Designing a minibinder against the bacterial GlcG protein

Target, GlcG: MNFSLATATTIAQETLLHGQRSGAAPLAVAVLDGGGHPIALMRSDGAGFLRTDIATAKAWGALGMGEPSAQLAIRAQKNPEFFTSLAQVSGGRIALAAGGVLCQGVNGEILGAVGVSGDTADADERCAIAGIQAAGLTAIGGPR

Starting binder: SDEEEDDAEDDKYIANFLRFFGKEEEFREESEKILELMGKGGKAARKEYIQKFLELLAEFVAAQ

The structures and binding outcomes below are all computed predictions, with no laboratory measurements behind them.

Round 1. Q: Is D10H+Y13R predicted to be a favourable change for binding the target? A: No, it is highly unfavourable. In the starting binder's first helix, D10 forms a salt bridge with target R75, hydrogen-bonds to N79 and touches F83, while Y13 lies against target M65, E67, L72, R75 and F83. The variant cannot be placed reliably on the target. Removing a negative charge and adding a positive one near R75 may be the cause, though neither swap can be blamed alone. The starting design remains the reference, the best so far.

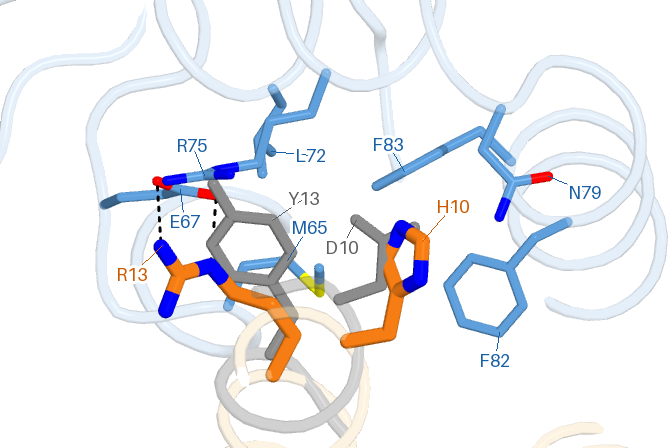
D10H+Y13R near target M65, L72, R75, N79 and F83, with old side chains in gray, new ones in orange and target residues in blue. Here and below, any dashes link polar atoms that lie close in one sampled model; the description keeps to bonds found in a majority of the models.

Round 2. Q: Is K23R+A58K modelled as a poorer binder than the reference? A: No, as a better one. At binder position 23 in the first helix, arginine keeps lysine's hydrogen bond to the backbone of target G34. In the third helix, A58 only grazes target V89, whereas the longer K58 rests against it. Lysine's hydrocarbon stem may help by covering the valine, but the two swaps are not tested apart. Both enter the new reference.

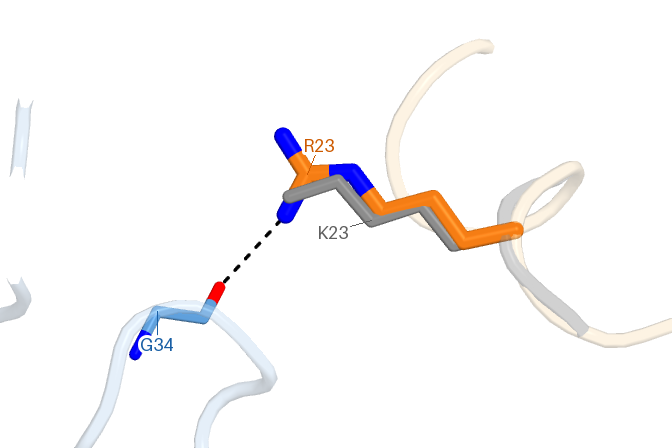
K23R beside target G34.

Round 3. Q: Is L54Y+K58E expected to make the binder stickier? A: No, about equally sticky. In the third helix, L54 contacts target S85 and L86, while Y54 meets F82, S85 and V89. Binder E58 hardly reaches V89. Target F82 also loses binder I50 and F53, and binder D10 shifts to it from F83. Gains and losses may cancel, and the reference is unchanged.

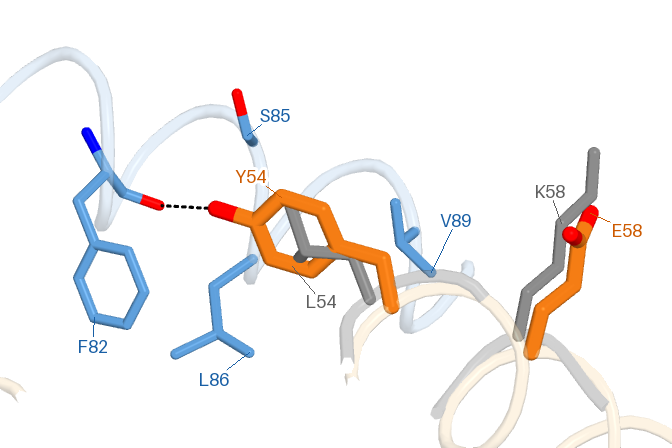
L54Y+K58E with target F82, S85, L86 and V89.

Round 4. Q: Does I50T make this a better binder in the prediction? A: No, a worse one. Both residues touch target F82 from the third helix, so the contacts alone do not explain the drop. The smaller, more polar threonine is probably a poorer partner for an aromatic ring. The reference keeps I50.

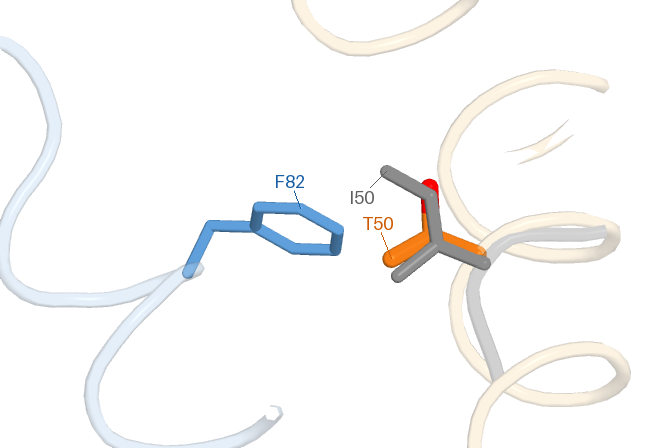
I50T beside target F82.

Round 5. Q: Does F53W+L57A represent an improvement in computed binding? A: No, a large regression. In the reference's third helix, F53 sits against target F82 and L86, and L57 against target W60, L86, V89 and S90. No dependable bound arrangement emerges for the variant. Tryptophan may crowd this largely hydrophobic patch, alanine may leave a hollow, or both. Neither swap is kept.

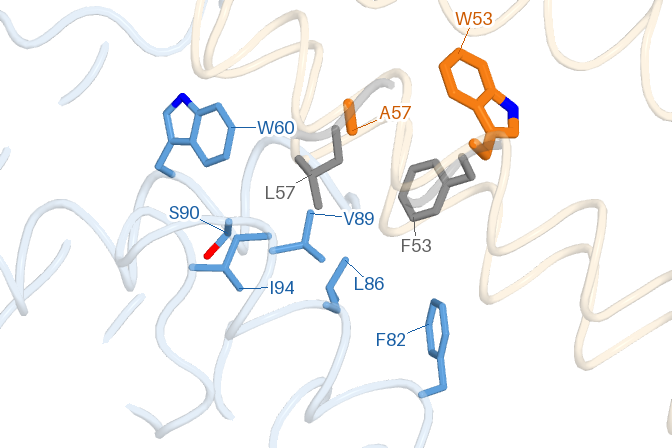
F53W+L57A laid onto the reference's pose, with target W60, F82, L86, V89 and S90.

Round 6. Q: Could D10F be a favourable change for predicted binding? A: No, it is unfavourable. The new ring touches target N79, F82 and F83, but gives up aspartate's salt bridge to R75 and hydrogen bond to N79. Binder D6 also loses its bridge to R75, and binder I50 and F53 lose F82. In exchange, binder E9 bridges to R75, and Y13 hydrogen-bonds to target E67 and R75. That apparently falls short, and D10 stays.

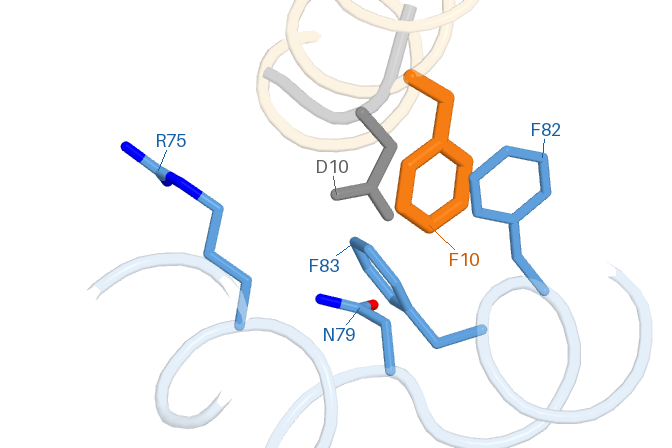
D10F among target R75, N79, F82 and F83.

Round 7. Q: Is the Y13M variant predicted to bind more poorly than the reference? A: No, it is predicted to bind better. Methionine keeps tyrosine's contacts with target M65, E67, L72 and F83 but lets go of R75, and binder L54 now reaches target F82. A flexible, nonpolar side chain may fit this mostly greasy spot more comfortably than a rigid ring. Y13M joins the reference.

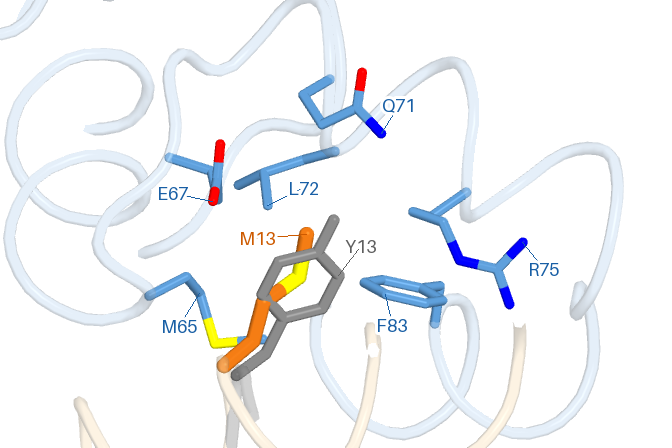
Y13M among target M65, E67, L72, R75 and F83.

Round 8. Q: Does S31A make the modelled binder stickier? A: No, about equally sticky. Position 31 lies in the binder's second helix, where neither serine nor alanine makes lasting contact with the target, which probably explains the indifference. The reference keeps S31.

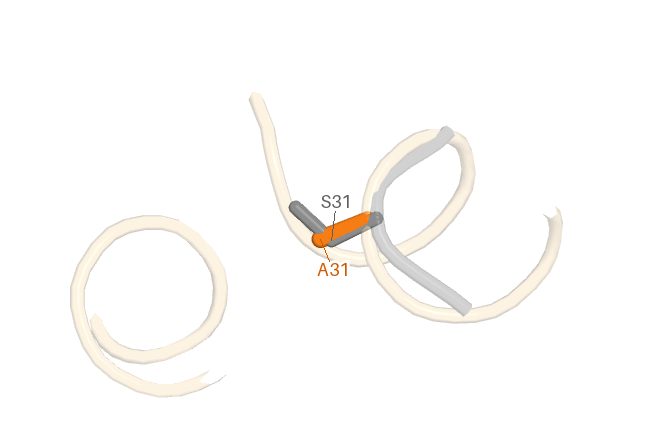
S31A, with no target residue near enough to be drawn.

Round 9. Q: Is F53D+L54K expected to make a better binder? A: No, a far worse one. Binder F53 and L54 both cover target F82 and L86, and L54 also meets S85. With the swaps, the binder's position on the target becomes uncertain. Burying charges against nonpolar side chains is costly, a likely reason, although each swap's share is unknown. The reference stands.

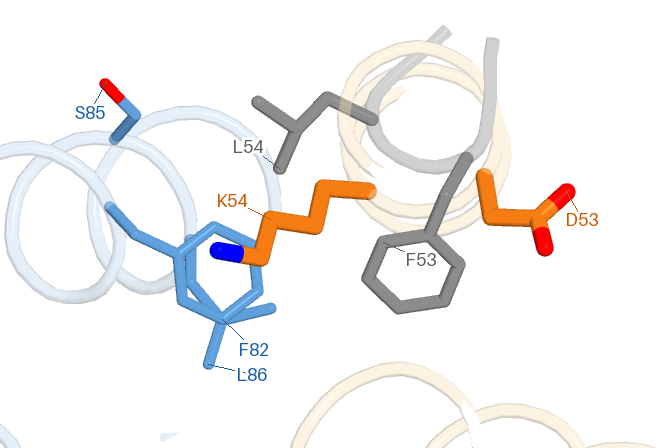
F53D+L54K laid onto the reference's pose, with target F82, S85 and L86.

Round 10. Q: Does F20N improve predicted binding? A: No, it is a large regression. In the first helix, F20 lies against target G35 and L63. Asparagine instead hydrogen-bonds to the backbone of target L63 and G64, while binder V61 loses target W60. Polar groups must shed water to form such bonds, so they plausibly repay less than burying a broad ring does. F20 stays.

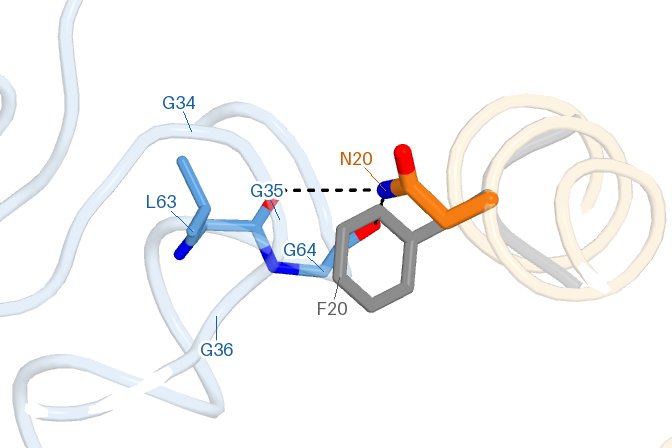
F20N near target G34, G35, G36, L63 and G64.

Round 11. Q: Would E9L count as a favourable change in computed binding? A: It is neutral, neither favourable nor harmful. Leucine at this first-helix position gives up the hydrogen bond to target Q71 but still leans on R75, and binder F20 gains contact with target G64. The bond seems dispensable, or its loss is offset. The reference keeps E9.

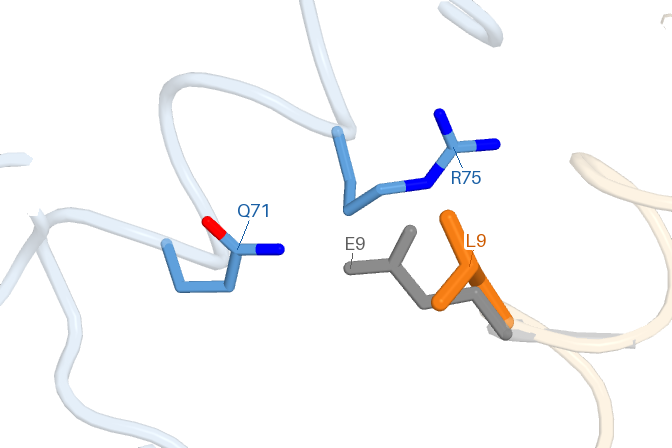
E9L beside target Q71 and R75.

Round 12. Q: Is D10Q modelled as a poorer binder than the reference? A: Yes, far poorer. Glutamine touches target F82 in place of aspartate's partners R75, N79 and F83. Binder D6 also loses R75, salt bridge included, and M13 loses target L72. Together with D10F, this suggests that the negative charge at position 10 anchors its neighbourhood, with phenylalanine's ring perhaps recovering more of the loss than glutamine can. D10 stays.

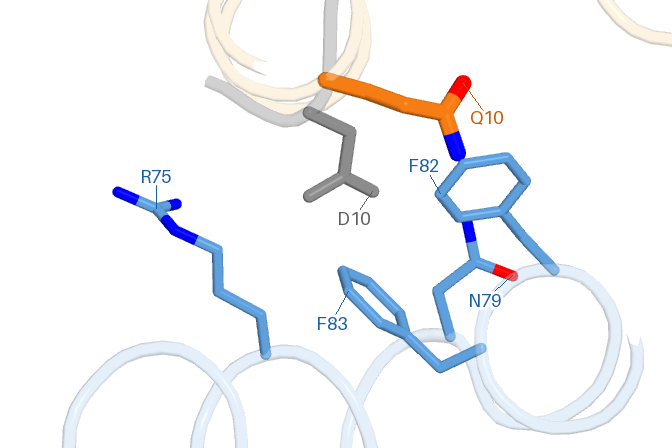
D10Q among target R75, N79, F82 and F83.

Round 13. Q: Is F53L predicted to make the binder stickier? A: No, much less sticky. Where F53 rests on target F82 and L86, the leucine variant yields no trustworthy complex to inspect. Since this swap comes alone, hydrophobicity appears insufficient here. Phenylalanine's size and flat shape probably matter, in keeping with the paired swaps that include F53W and F53D. The reference is unchanged.

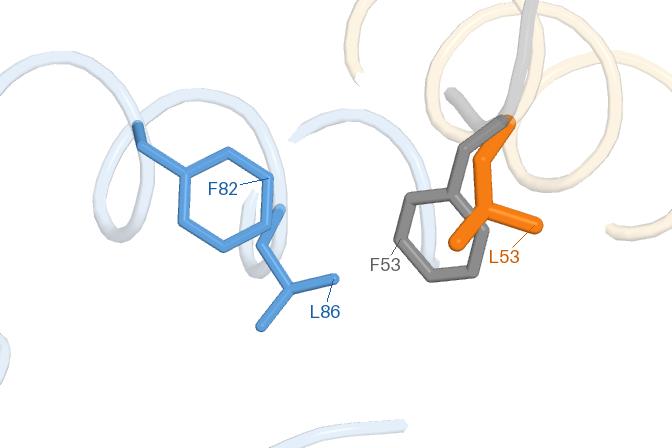
F53L laid onto the reference's pose, with target F82 and L86.

Round 14. Q: Does E9L+E25P make a better binder in the prediction? A: No, it is about the same. As in round 11, binder L9 retains target R75 without the bond to Q71, and F20 gains target G64. Position 25, in the binder's second helix, has no persistent target contact before or after. Proline often disrupts helices but seems tolerated here. Neither swap is carried forward.

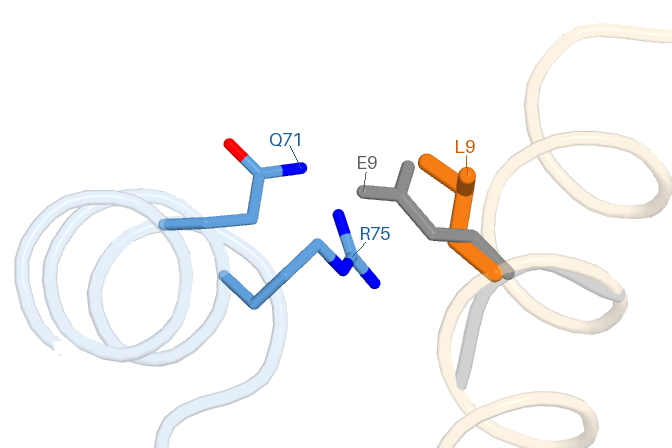
E9L with target Q71 and R75.

Round 15. Q: Does D6Q+N16Y represent an improvement in modelled binding? A: No, a large regression. In the first helix, D6 holds target R75 through a salt bridge and a backbone hydrogen bond, whereas Q6 touches target K78 and N79. Binder N16 hydrogen-bonds to the backbone of target L63 and G64 and contacts M65 and G66; Y16 lies along G64, M65 and G66 without those bonds. Binder F17 also loses its backbone bond to G64 and its contact with target I94, and F20 loses target G35. Either swap could be unseating the helix, and neither is kept.

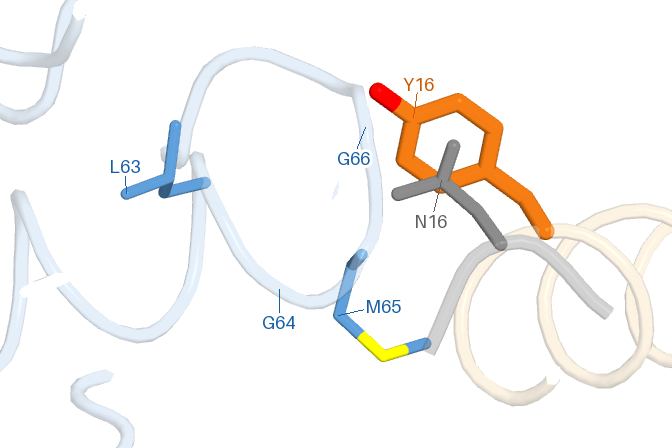
N16Y beside target L63, G64, M65 and G66.

Round 16. Q: Is E9N+F17N expected to be favourable for binding? A: No, strongly unfavourable. Binder E9 contacts target Q71 and R75, while F17, further along the first helix, nestles among target W60, G64, M65 and I94 and bonds backbone to backbone with G64. The variant's placement is too uncertain to show new contacts. Because position 9 tolerates leucine, losing the F17 ring is the likelier cause, but this is not isolated. The reference stands.

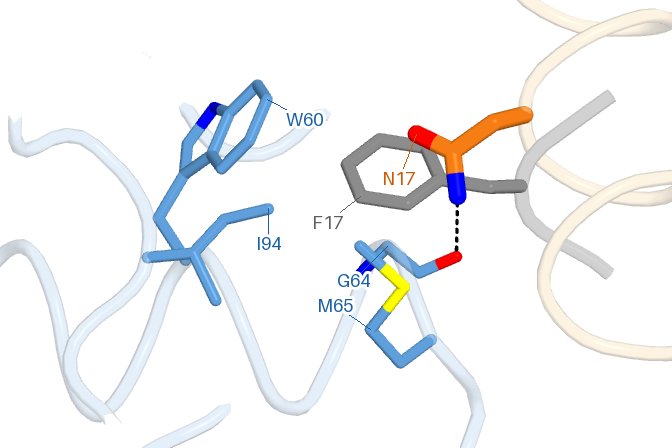
F17N among target W60, G64, M65 and I94.

The best design overall carries Y13M+K23R+A58K. Its interface is modelled with confidence, and it is predicted to bind far better than the start.

Final binder: SDEEEDDAEDDKMIANFLRFFGREEEFREESEKILELMGKGGKAARKEYIQKFLELLKEFVAAQ

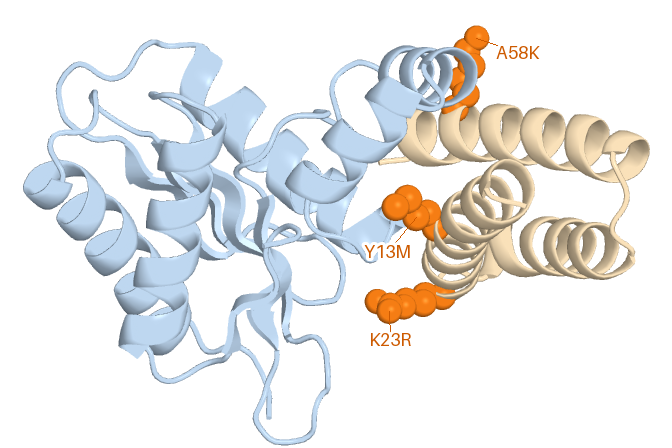
The whole final complex, with the target in pale blue, the binder in pale orange and the side chains changed by Y13M+K23R+A58K as orange spheres.

The predictions favour a binder that covers GlcG's hydrophobic surface with two helices and secures it with polar contacts. On the first helix, they favour aspartate at position 10 facing target R75 and N79, methionine over tyrosine at 13, and phenylalanine at 20 over target G35 and L63. Binder D6, N16 and F17 also look worth keeping, for a salt bridge, bonds to the target backbone and aromatic bulk respectively, though that evidence comes from paired swaps.

On the third helix, they favour isoleucine at 50 and especially phenylalanine at 53 against target F82, with bulky, uncharged neighbours probably wanted at 54 and 57. Binder R23 and K58 are favoured as a pair, while positions 9, 25 and 31 tolerate some change without benefit. The predictions argue against removing the negative charge at position 10, putting polar or charged groups against target F82 and L86, and trading the binder's interface phenylalanines for smaller side chains.